The target was a bacterial histidine kinase.

Target sequence: MTPDVDRFYRTLACEAADAIIYADAEGRIGFWNKGAERVFGFSAAEAMGQPLDIIIPQNLRERHRLGYTGTVQSGKTRYGAGDLLAVPAQRKDGTRISVEFTILPFRDRTGRILGIAAILRDVTKRFEEMKALRRAAAARQAPQPDSRRAVVAPCEERAR

Starting minibinder sequence: MTKEELKIMVEVMERILKDLEPEDRRIVETFIALLKKTGYDLERIHREYPIAFVIMVSFMEEGGALLWGDASDEEAEIVKAFKKRLFEILQ

Predicted complex (target, then binder):
């Protein structure tokens, strides 16, 4: 069998375990695979045509829109295909998660950005575990009170 | 990183405070204060305030491009250098 190359790419993108999404120049969702349904909790039918805001925590939506608009208008991304990014995100049910992702801008012949694709993973569990390990290590490192502070016999006096 | 670059990083951090949840705002405000208190000495912060240091490492890891989206190109390079330097010191 010689696979249809377009069908091969569509099947790979649609069925990948990782979330794959695409948004146009205005930030409207134009692709939402099965991985994205699992990670974010919106079905493809619910997500298509919606703004990326639906997965952005409300307090960060304005910043995201400014950054997205700036990237599209300048035609420049600050992060290449190999750069791994992490941000907070929000599921349909309101649960906050951490996602790690890469981006791929889609461009016309003049270099103008038509939209941006992302491949994302839910890294919430990994980040929670790493935070705990880092805090435990830091706690063992933390300075202890300097006993030389009581170099003369301490006088106990309490302010009222 | 130079002291001047860290002062620019503080300016960037100050701009995002209004968009942070209270817990995250406290993390960033605390780290700004430690930078000023130590004369912008990240290694000293790690030695003397290791818990605050690792909390800031985790914040930088999670905050990513979303928090820094209004940064200029120069500021964005400084943010990337800051994150890299924190991880280098943590090793």
């Amino acid at each position: 069998m010689t696979p249809d190359v377009d069908r091969f790419y569509r099947t790979l993108a649609c069925e990948a375990a990782d979330a794959i999404i695409y948004a146009d120049a205005e930030g409207r969702i134009g692709f939402w695979n099965k991985g994205a349904e699992r990670v974010f909790g919106f079905s493809a039918a619910e997500a298509m045509g919606q703004p990326l805001d639906i997965i952005i925590p409300q307090n960060l939506r304005e910043r995201h829109r400014l950054g997205y608009t700036g990237t599209v208008q300048s035609g420049k991304t600050r992060y290449g295909a190999g750069d791994l990014l992490a941000v907070p995100a929000q599921r349909k049910d309101g649960t906050r998660i951490s996602v790690e992702f890469t981006i791929l801008p889609f461009r016309d012949r003049t270099g103008r950005i038509l939209g941006i694709a992302a491949i994302l993973r839910d890294v919430t569990k990994r980040f929670e575990e790493m935070k705990a390990l880092r805090r435990a290590a830091a706690a063992r490192q933390a300075p202890q009170p300097d006993s030389r502070r009581a170099v003369v016999a301490p006088c106990e006096e309490r302010a009222r | 990183m130079t002291k001047e670059e860290l002062k620019i990083m503080v300016e960037v951090m100050e701009r995002i405070l209004k968009d942070l949840e209270p817990e995250d705002r406290r993390i960033v405000e605390t780290f700004i204060a430690l930078l000023k208190k130590t004369g912008y000495d990240l290694e000293r912060i790690h030695r003397e305030y290791p818990i605050a240091f690792v909390i800031m490492v985790s914040f930088m890891e999670e905050g990513g491009a979303l928090l820094w989206g209004d940064a200029s190109d120069e500021e964005a390079e400084i943010v990337k250098a800051f994150k890299k330097r924190l991880f280098e010191i943590l090793q």

Every structure and binding outcome here was predicted from a model of the interface, not measured.

## Gly63Tyr

Gly63Tyr, in the binder's fourth helix, was predicted to make it bind the target better. Glycine had only grazed the target's Ala86, Val87 and Pro88. Tyrosine rested against Pro88 and hydrogen-bonded to target Arg96, so its ring and hydroxyl probably used surface that glycine could not reach. This mutant became the parent sequence.

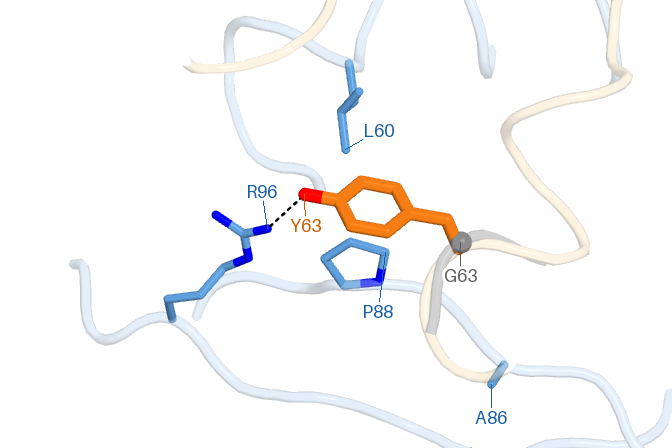
Gly63Tyr, with the old residue in gray, the new side chain in orange, and target Leu60, Ala86, Pro88 and Arg96 in blue. Only one of the repeated predictions is pictured each time, with dashes for its possible hydrogen bonds; only those that persist from model to model count as bonds in the text.

## Trp68Ala

Given Trp68Ala, the mutant was expected to fall far short of the parent sequence in binding. The tryptophan, in helix 4, had made a backbone hydrogen bond to target Arg78. The mutant could not be placed reliably on the target, leaving no new contacts to compare. Removing so much bulk with nothing to compensate may have unsettled this region. The substitution was set aside.

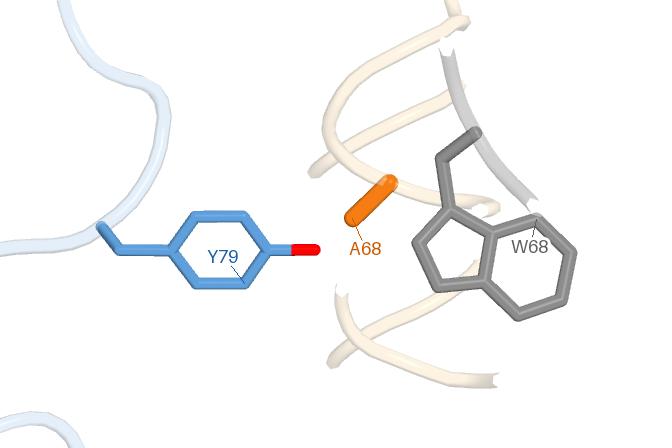
Trp68Ala laid onto the parent's pose, beside target Tyr79.

## Ile55Asp

The Ile55Asp substitution boosted predicted affinity. Isoleucine at this helix 4 position had made only glancing contact with target Arg135, whereas aspartate formed a salt bridge with it. A carboxylate apparently suited that positively charged neighbor better than a hydrocarbon did. Asp55 joined Tyr63 in the parent sequence.

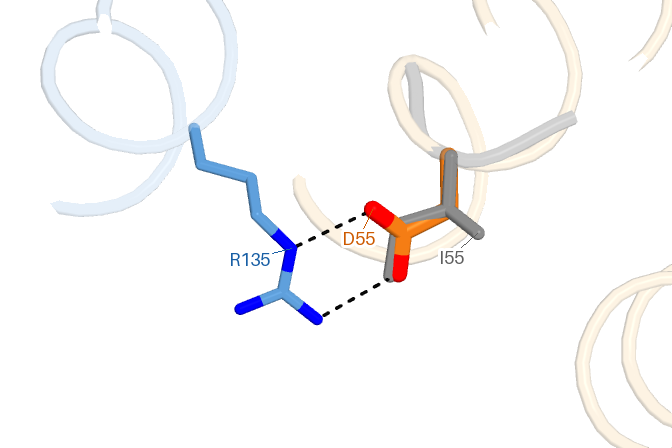
Ile55Asp beside target Arg135.

## Asp19Trp + Pro50Trp

Together, Asp19Trp + Pro50Trp made the binder's modeled binding worse. In helix 1, Trp19 kept the backbone hydrogen bond to target Asn59 but traded a salt bridge with target Arg63 for packing against that arginine and target Glu62. In helix 4, Trp50 lay against target Ala138 and Ala142, just as proline had.

Binder Arg15, Ile16 and Lys18 also lost their contacts with Arg63, while binder Ala65 gained a backbone hydrogen bond to target Ala86. Disruption around Arg63 was a plausible cause, though neither substitution was tested alone. Both were dropped.

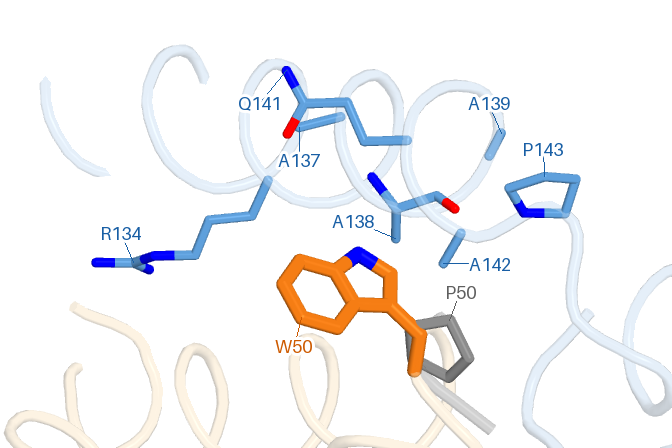
Pro50Trp with target Arg134, Ala137, Ala138, Ala139, Gln141, Ala142 and Pro143.

## Arg15Glu + Val54Glu

With Arg15Glu + Val54Glu, the mutant was expected to trail the parent sequence in binding. Position 15, in helix 1, kept its backbone hydrogen bond to target Arg63. In helix 4, valine had nestled against target Arg134, Arg135 and Ala138; glutamate added a salt bridge to Arg134 but lost touch with Arg135. Target Tyr79 gained a backbone hydrogen bond from binder Ala65 and lost its packing with binder Lys80.

Valine's fit may have been worth more than the charge pair, but the two substitutions' effects could not be separated. Neither was kept.

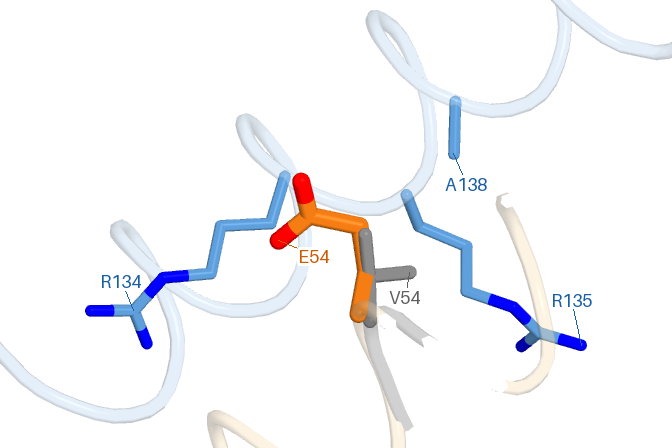
Val54Glu with target Arg134, Arg135 and Ala138.

## Lys18Asp

The Lys18Asp substitution left predicted affinity about where it was. Lysine, in helix 1, had held a positive charge near target Arg63, and aspartate made no lasting target contact. The repulsion it removed was probably mild, as it often is between flexible side chains in water. The parent sequence kept Lys18.

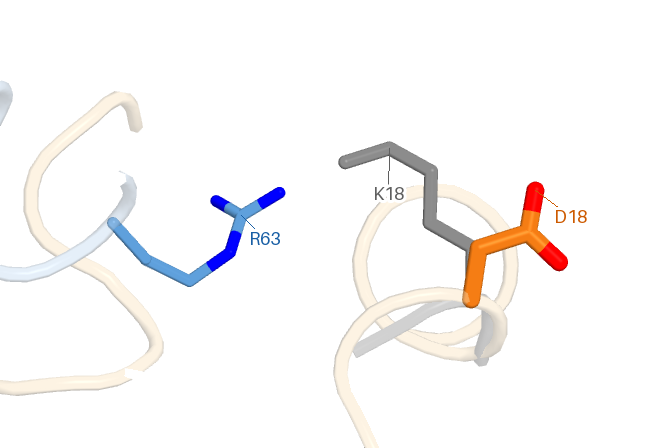
Lys18Asp with target Arg63.

## Glu21Ser

Glu21Ser made no appreciable difference to predicted binding. This loop glutamate had brushed target Asn59 and Arg96, and serine brushed only Asn59, suggesting that little depended on it. Elsewhere, binder Leu67 gained packing against target Arg63, while binder Lys80 lost it against target Tyr79. The substitution was not carried forward.

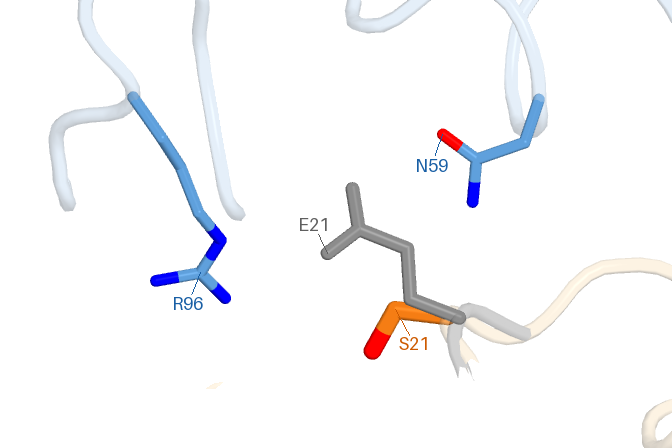
Glu21Ser with target Asn59 and Arg96.

## Glu62Thr

Given Glu62Thr, the mutant was expected to roughly equal the parent sequence in binding. The helix 4 glutamate had been busy on the target, with a backbone hydrogen bond to Val87, a hydrogen bond to Ser98, packing against Ser98 and Phe127, and a salt bridge to Lys131. Threonine only skimmed this patch, although binder Leu90 gained contact with target Arg134. The contacts did not explain why so much could be given up so cheaply. Glu62 stayed.

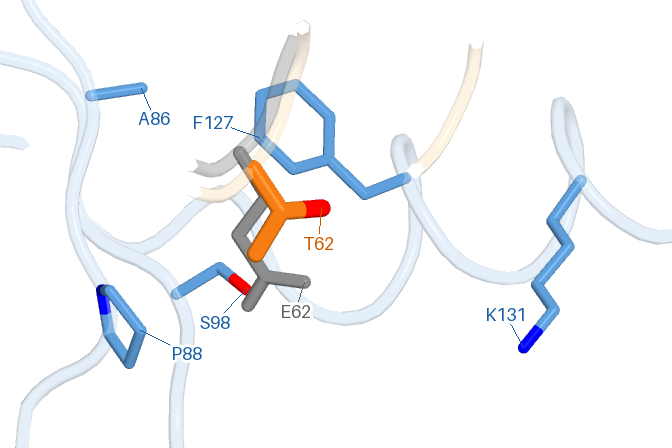
Glu62Thr with target Ala86, Pro88, Ser98, Phe127 and Lys131.

## Trp68Ala + Gly69Val

The Trp68Ala + Gly69Val pair, at the end of helix 4, raised predicted affinity. Ala68 kept the backbone hydrogen bond to target Arg78 but gave up tryptophan's packing and hydrogen bond with target Tyr79. Where glycine had hardly reached target Leu66 and Gly67, Val69 pressed against both and against target Arg63. Binder Leu66 and Ser72 gained backbone hydrogen bonds to Arg63 and Arg78 respectively, binder Glu62 settled against target Val87, and binder Lys80 let go of Arg78 and Tyr79.

Trp68Ala alone had fared very poorly in an earlier parent, so valine may have supplied a replacement nonpolar anchor. However, Gly69Val was never tested alone, and Asp55 had arrived in the meantime. Both substitutions entered the parent sequence.

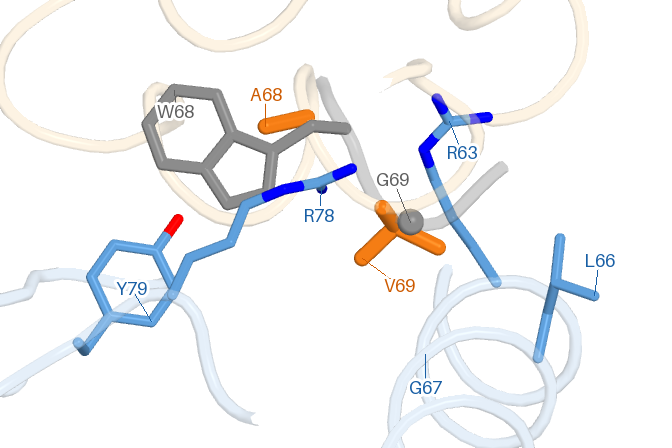
Trp68Ala + Gly69Val with target Arg63, Leu66, Gly67, Arg78 and Tyr79.

## Glu62Met

Glu62Met was predicted to leave binding much the same. Glutamate's hydrogen bonds to target Val87 and Ser98 disappeared, while methionine lay across target Ala86, Val87, Pro88, Ser98 and Phe127. Among other shifts, binder Ser58 reached Phe127 and binder Glu61 came near the like-charged target Glu100. Since threonine had also been tolerated, position 62 seemed not to require one particular chemistry. The parent sequence was unchanged.

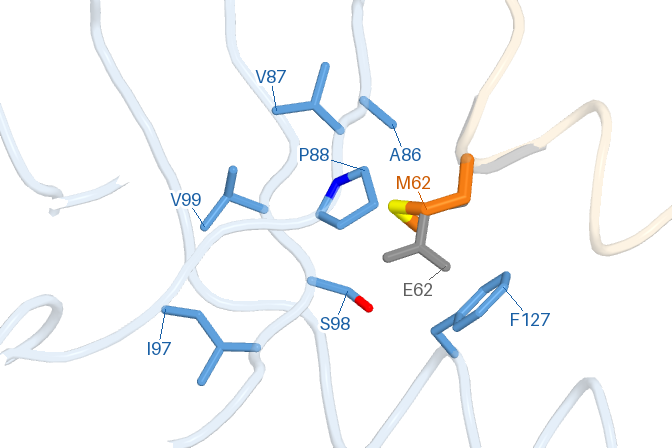
Glu62Met with target Ala86, Val87, Pro88, Ile97, Ser98, Val99 and Phe127.

## Val57Glu

With Val57Glu in helix 4, the mutant was expected to bind about as well as the parent sequence. Packing against target Arg134 became a salt bridge, and binder Asp55 gained another with target Lys131. Yet binder Ser58 lost its hydrogen bond to Arg134, and binder Val54 and Glu61 lost their packing with target Ala138 and Phe127 respectively. The gains and losses may have canceled. Val57 was retained.

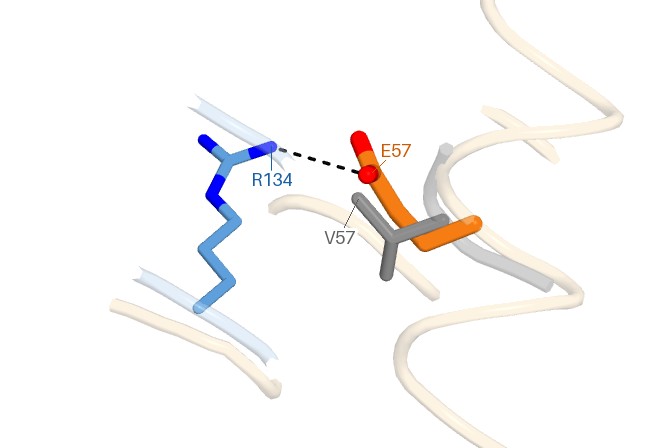
Val57Glu beside target Arg134.

## Val69Ser

The Val69Ser substitution largely preserved computed affinity. Serine still leaned on target Arg63 but lacked valine's contacts with target Leu66 and Gly67, while the binder's own Leu66 gained contact with target Pro88. This argued against valine's nonpolar surface being essential to the earlier gain; simply replacing a flexible glycine may have mattered more. The parent sequence kept Val69.

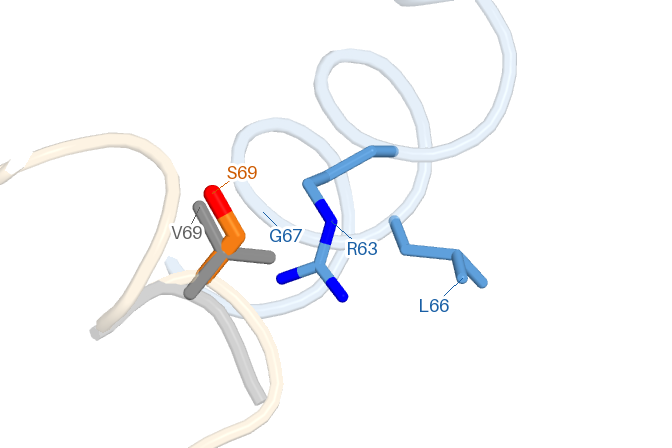
Val69Ser with target Arg63, Leu66 and Gly67.

## Ala65Gly

Ala65Gly made the binder neither clearly better nor worse in predicted binding. Alanine, in helix 4, had lightly touched target Tyr79 and Ala86. In the mutant, both Gly65 and binder Gly64 formed backbone-to-backbone hydrogen bonds with Ala86. These were perhaps offset by lost packing between binder Glu62 and target Val87, and between binder Val69 and target Leu66. The substitution was not adopted.

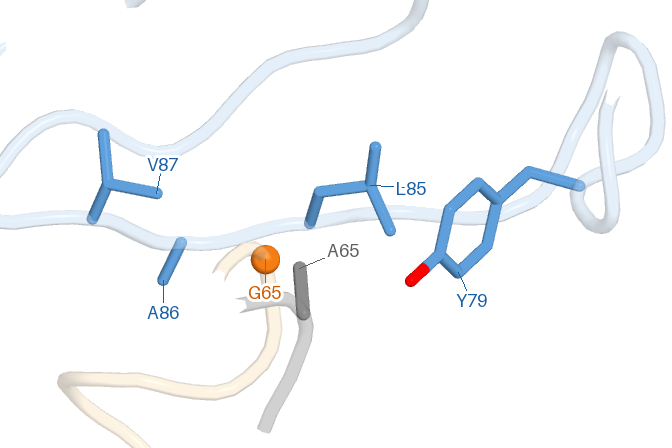
Ala65Gly with target Tyr79, Leu85, Ala86 and Val87.

## Ala65Trp

Given Ala65Trp, the mutant was expected to roughly match the parent sequence in binding. The large indole went well beyond alanine's faint contacts, lying against target His64, Gly67 and Tyr79. Meanwhile, binder Val69 lost contact with target Leu66, and binder Ser72 lost its backbone hydrogen bond to target Arg78. The site apparently had room for bulk without rewarding it, and Ala65 stayed.

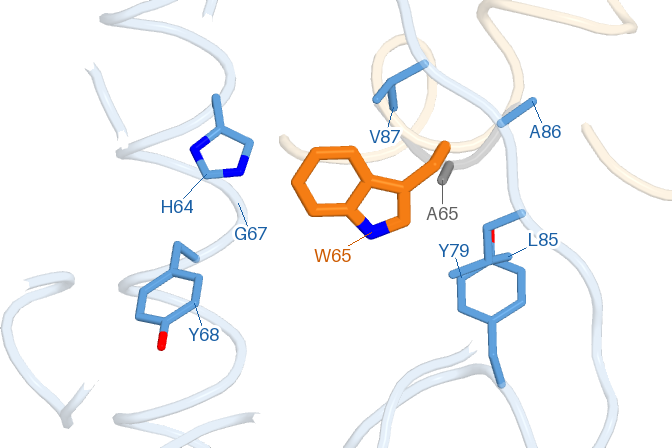
Ala65Trp with target His64, Gly67, Tyr68, Tyr79, Leu85, Ala86 and Val87.

## Leu67Ile

The Leu67Ile substitution had little effect on modeled affinity. Leucine, in helix 4, had made a backbone hydrogen bond to target Arg63, which isoleucine merely grazed. Binder Gly64 and Ala65 gained backbone hydrogen bonds to target Ala86, while binder Glu62 and Val69 lost some packing. As with Ala65Gly, this stretch seemed able to settle into a comparable alternative arrangement. Leu67 was retained.

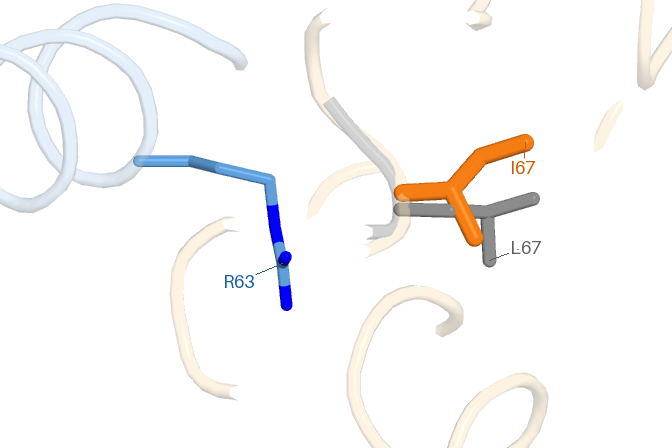
Leu67Ile beside target Arg63.

## Leu66Phe

Leu66Phe, in the binder's helix 4, was predicted to make it bind much as before. Phenylalanine kept leucine's packing against target Leu60 and Val87 and its backbone hydrogen bond to target Arg63, and added packing against target Arg63, His64 and Pro88. Leucine may already have covered the useful part of this largely nonpolar patch. It remained in the parent sequence.

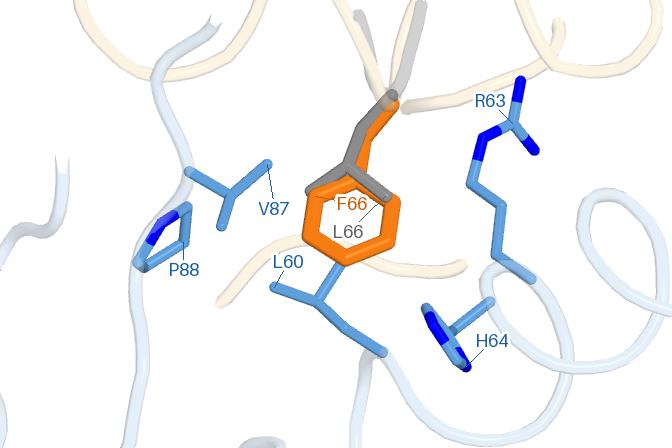
Leu66Phe with target Leu60, Arg63, His64, Val87 and Pro88.

## Glu61Asn

With Glu61Asn, the mutant was expected to bind on a par with the parent sequence. The helix 4 glutamate had rested on target Phe127 and formed a salt bridge with target Arg134. The shorter, neutral asparagine only brushed target Ala86 and Phe127. The contacts alone did not account for the tie, although salt bridges exposed to water often contribute little. The substitution was left out.

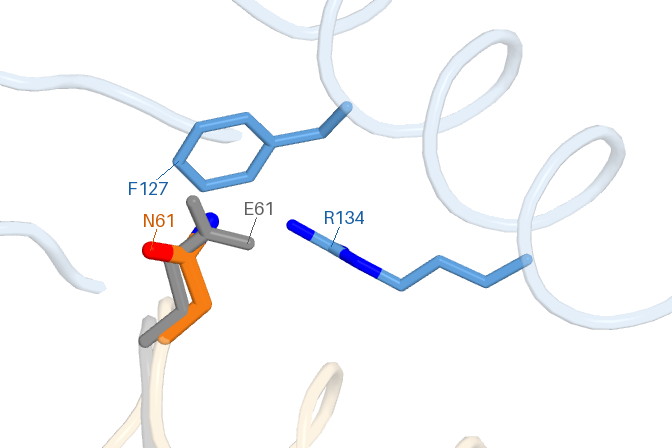
Glu61Asn with target Phe127 and Arg134.

## Asp70Arg

The Asp70Arg substitution left predicted affinity essentially intact. Aspartate, in the loop after helix 4, had formed a salt bridge with target Arg63. Arginine instead lay against that residue and target Leu66, so packing by its long side chain may have made up for the reversed charge. Asp70 stayed.

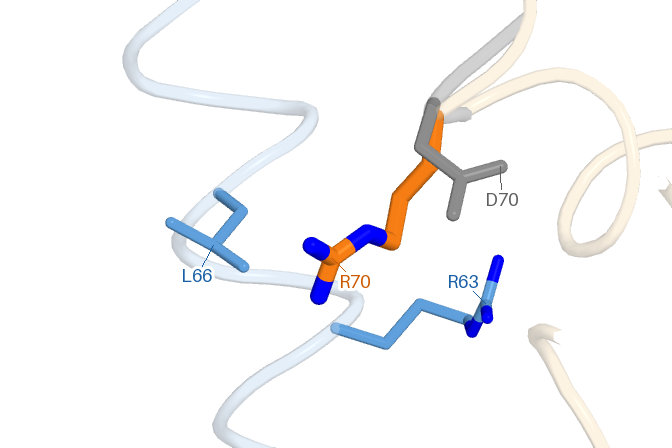
Asp70Arg with target Arg63 and Leu66.

## The overall best design

The best design combined Gly63Tyr + Ile55Asp + Trp68Ala + Gly69Val. It was predicted to bind far better than the starting sequence, and its interface was modeled with confidence.

Final sequence: MTKEELKIMVEVMERILKDLEPEDRRIVETFIALLKKTGYDLERIHREYPIAFVDMVSFMEEYGALLAVDASDEEAEIVKAFKKRLFEILQ

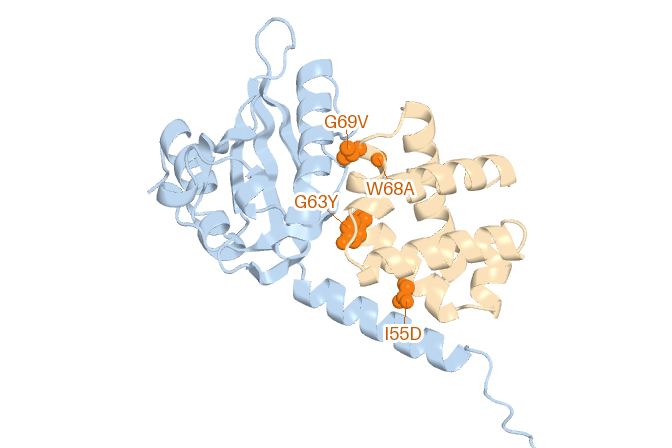
The whole final complex, with the target in pale blue, the binder in pale orange and the side chains that differ from the start as orange spheres.

## What the predictions favored

Binder helix 4 carried most of the modeled interface. Along the target helix bearing Arg134, Arg135 and Ala138, the predictions favored an acidic residue at binder position 55, alongside compact nonpolar residues at 50, 51 and 54. Against target Leu60, Val87 and Pro88, they favored tyrosine over glycine at 63 and accepted leucine or phenylalanine at 66. At the helix's end, they favored alanine at 68 paired with valine at 69, where serine served about as well. On the flanks, binder Asp19 and Asp73 paired with target Arg63 and Arg78, though neither was probed alone.

The changes to avoid were Trp68Ala by itself, Asp19Trp + Pro50Trp, and Arg15Glu + Val54Glu. Binder positions 18, 21, 57, 61, 62, 65, 67 and 70 tolerated the substitutions tried without benefiting, even when a salt bridge or extra packing appeared. Each predicted gain included a position that had scarcely reached the target (55, 63 or 69) receiving a side chain suited to the surface opposite it.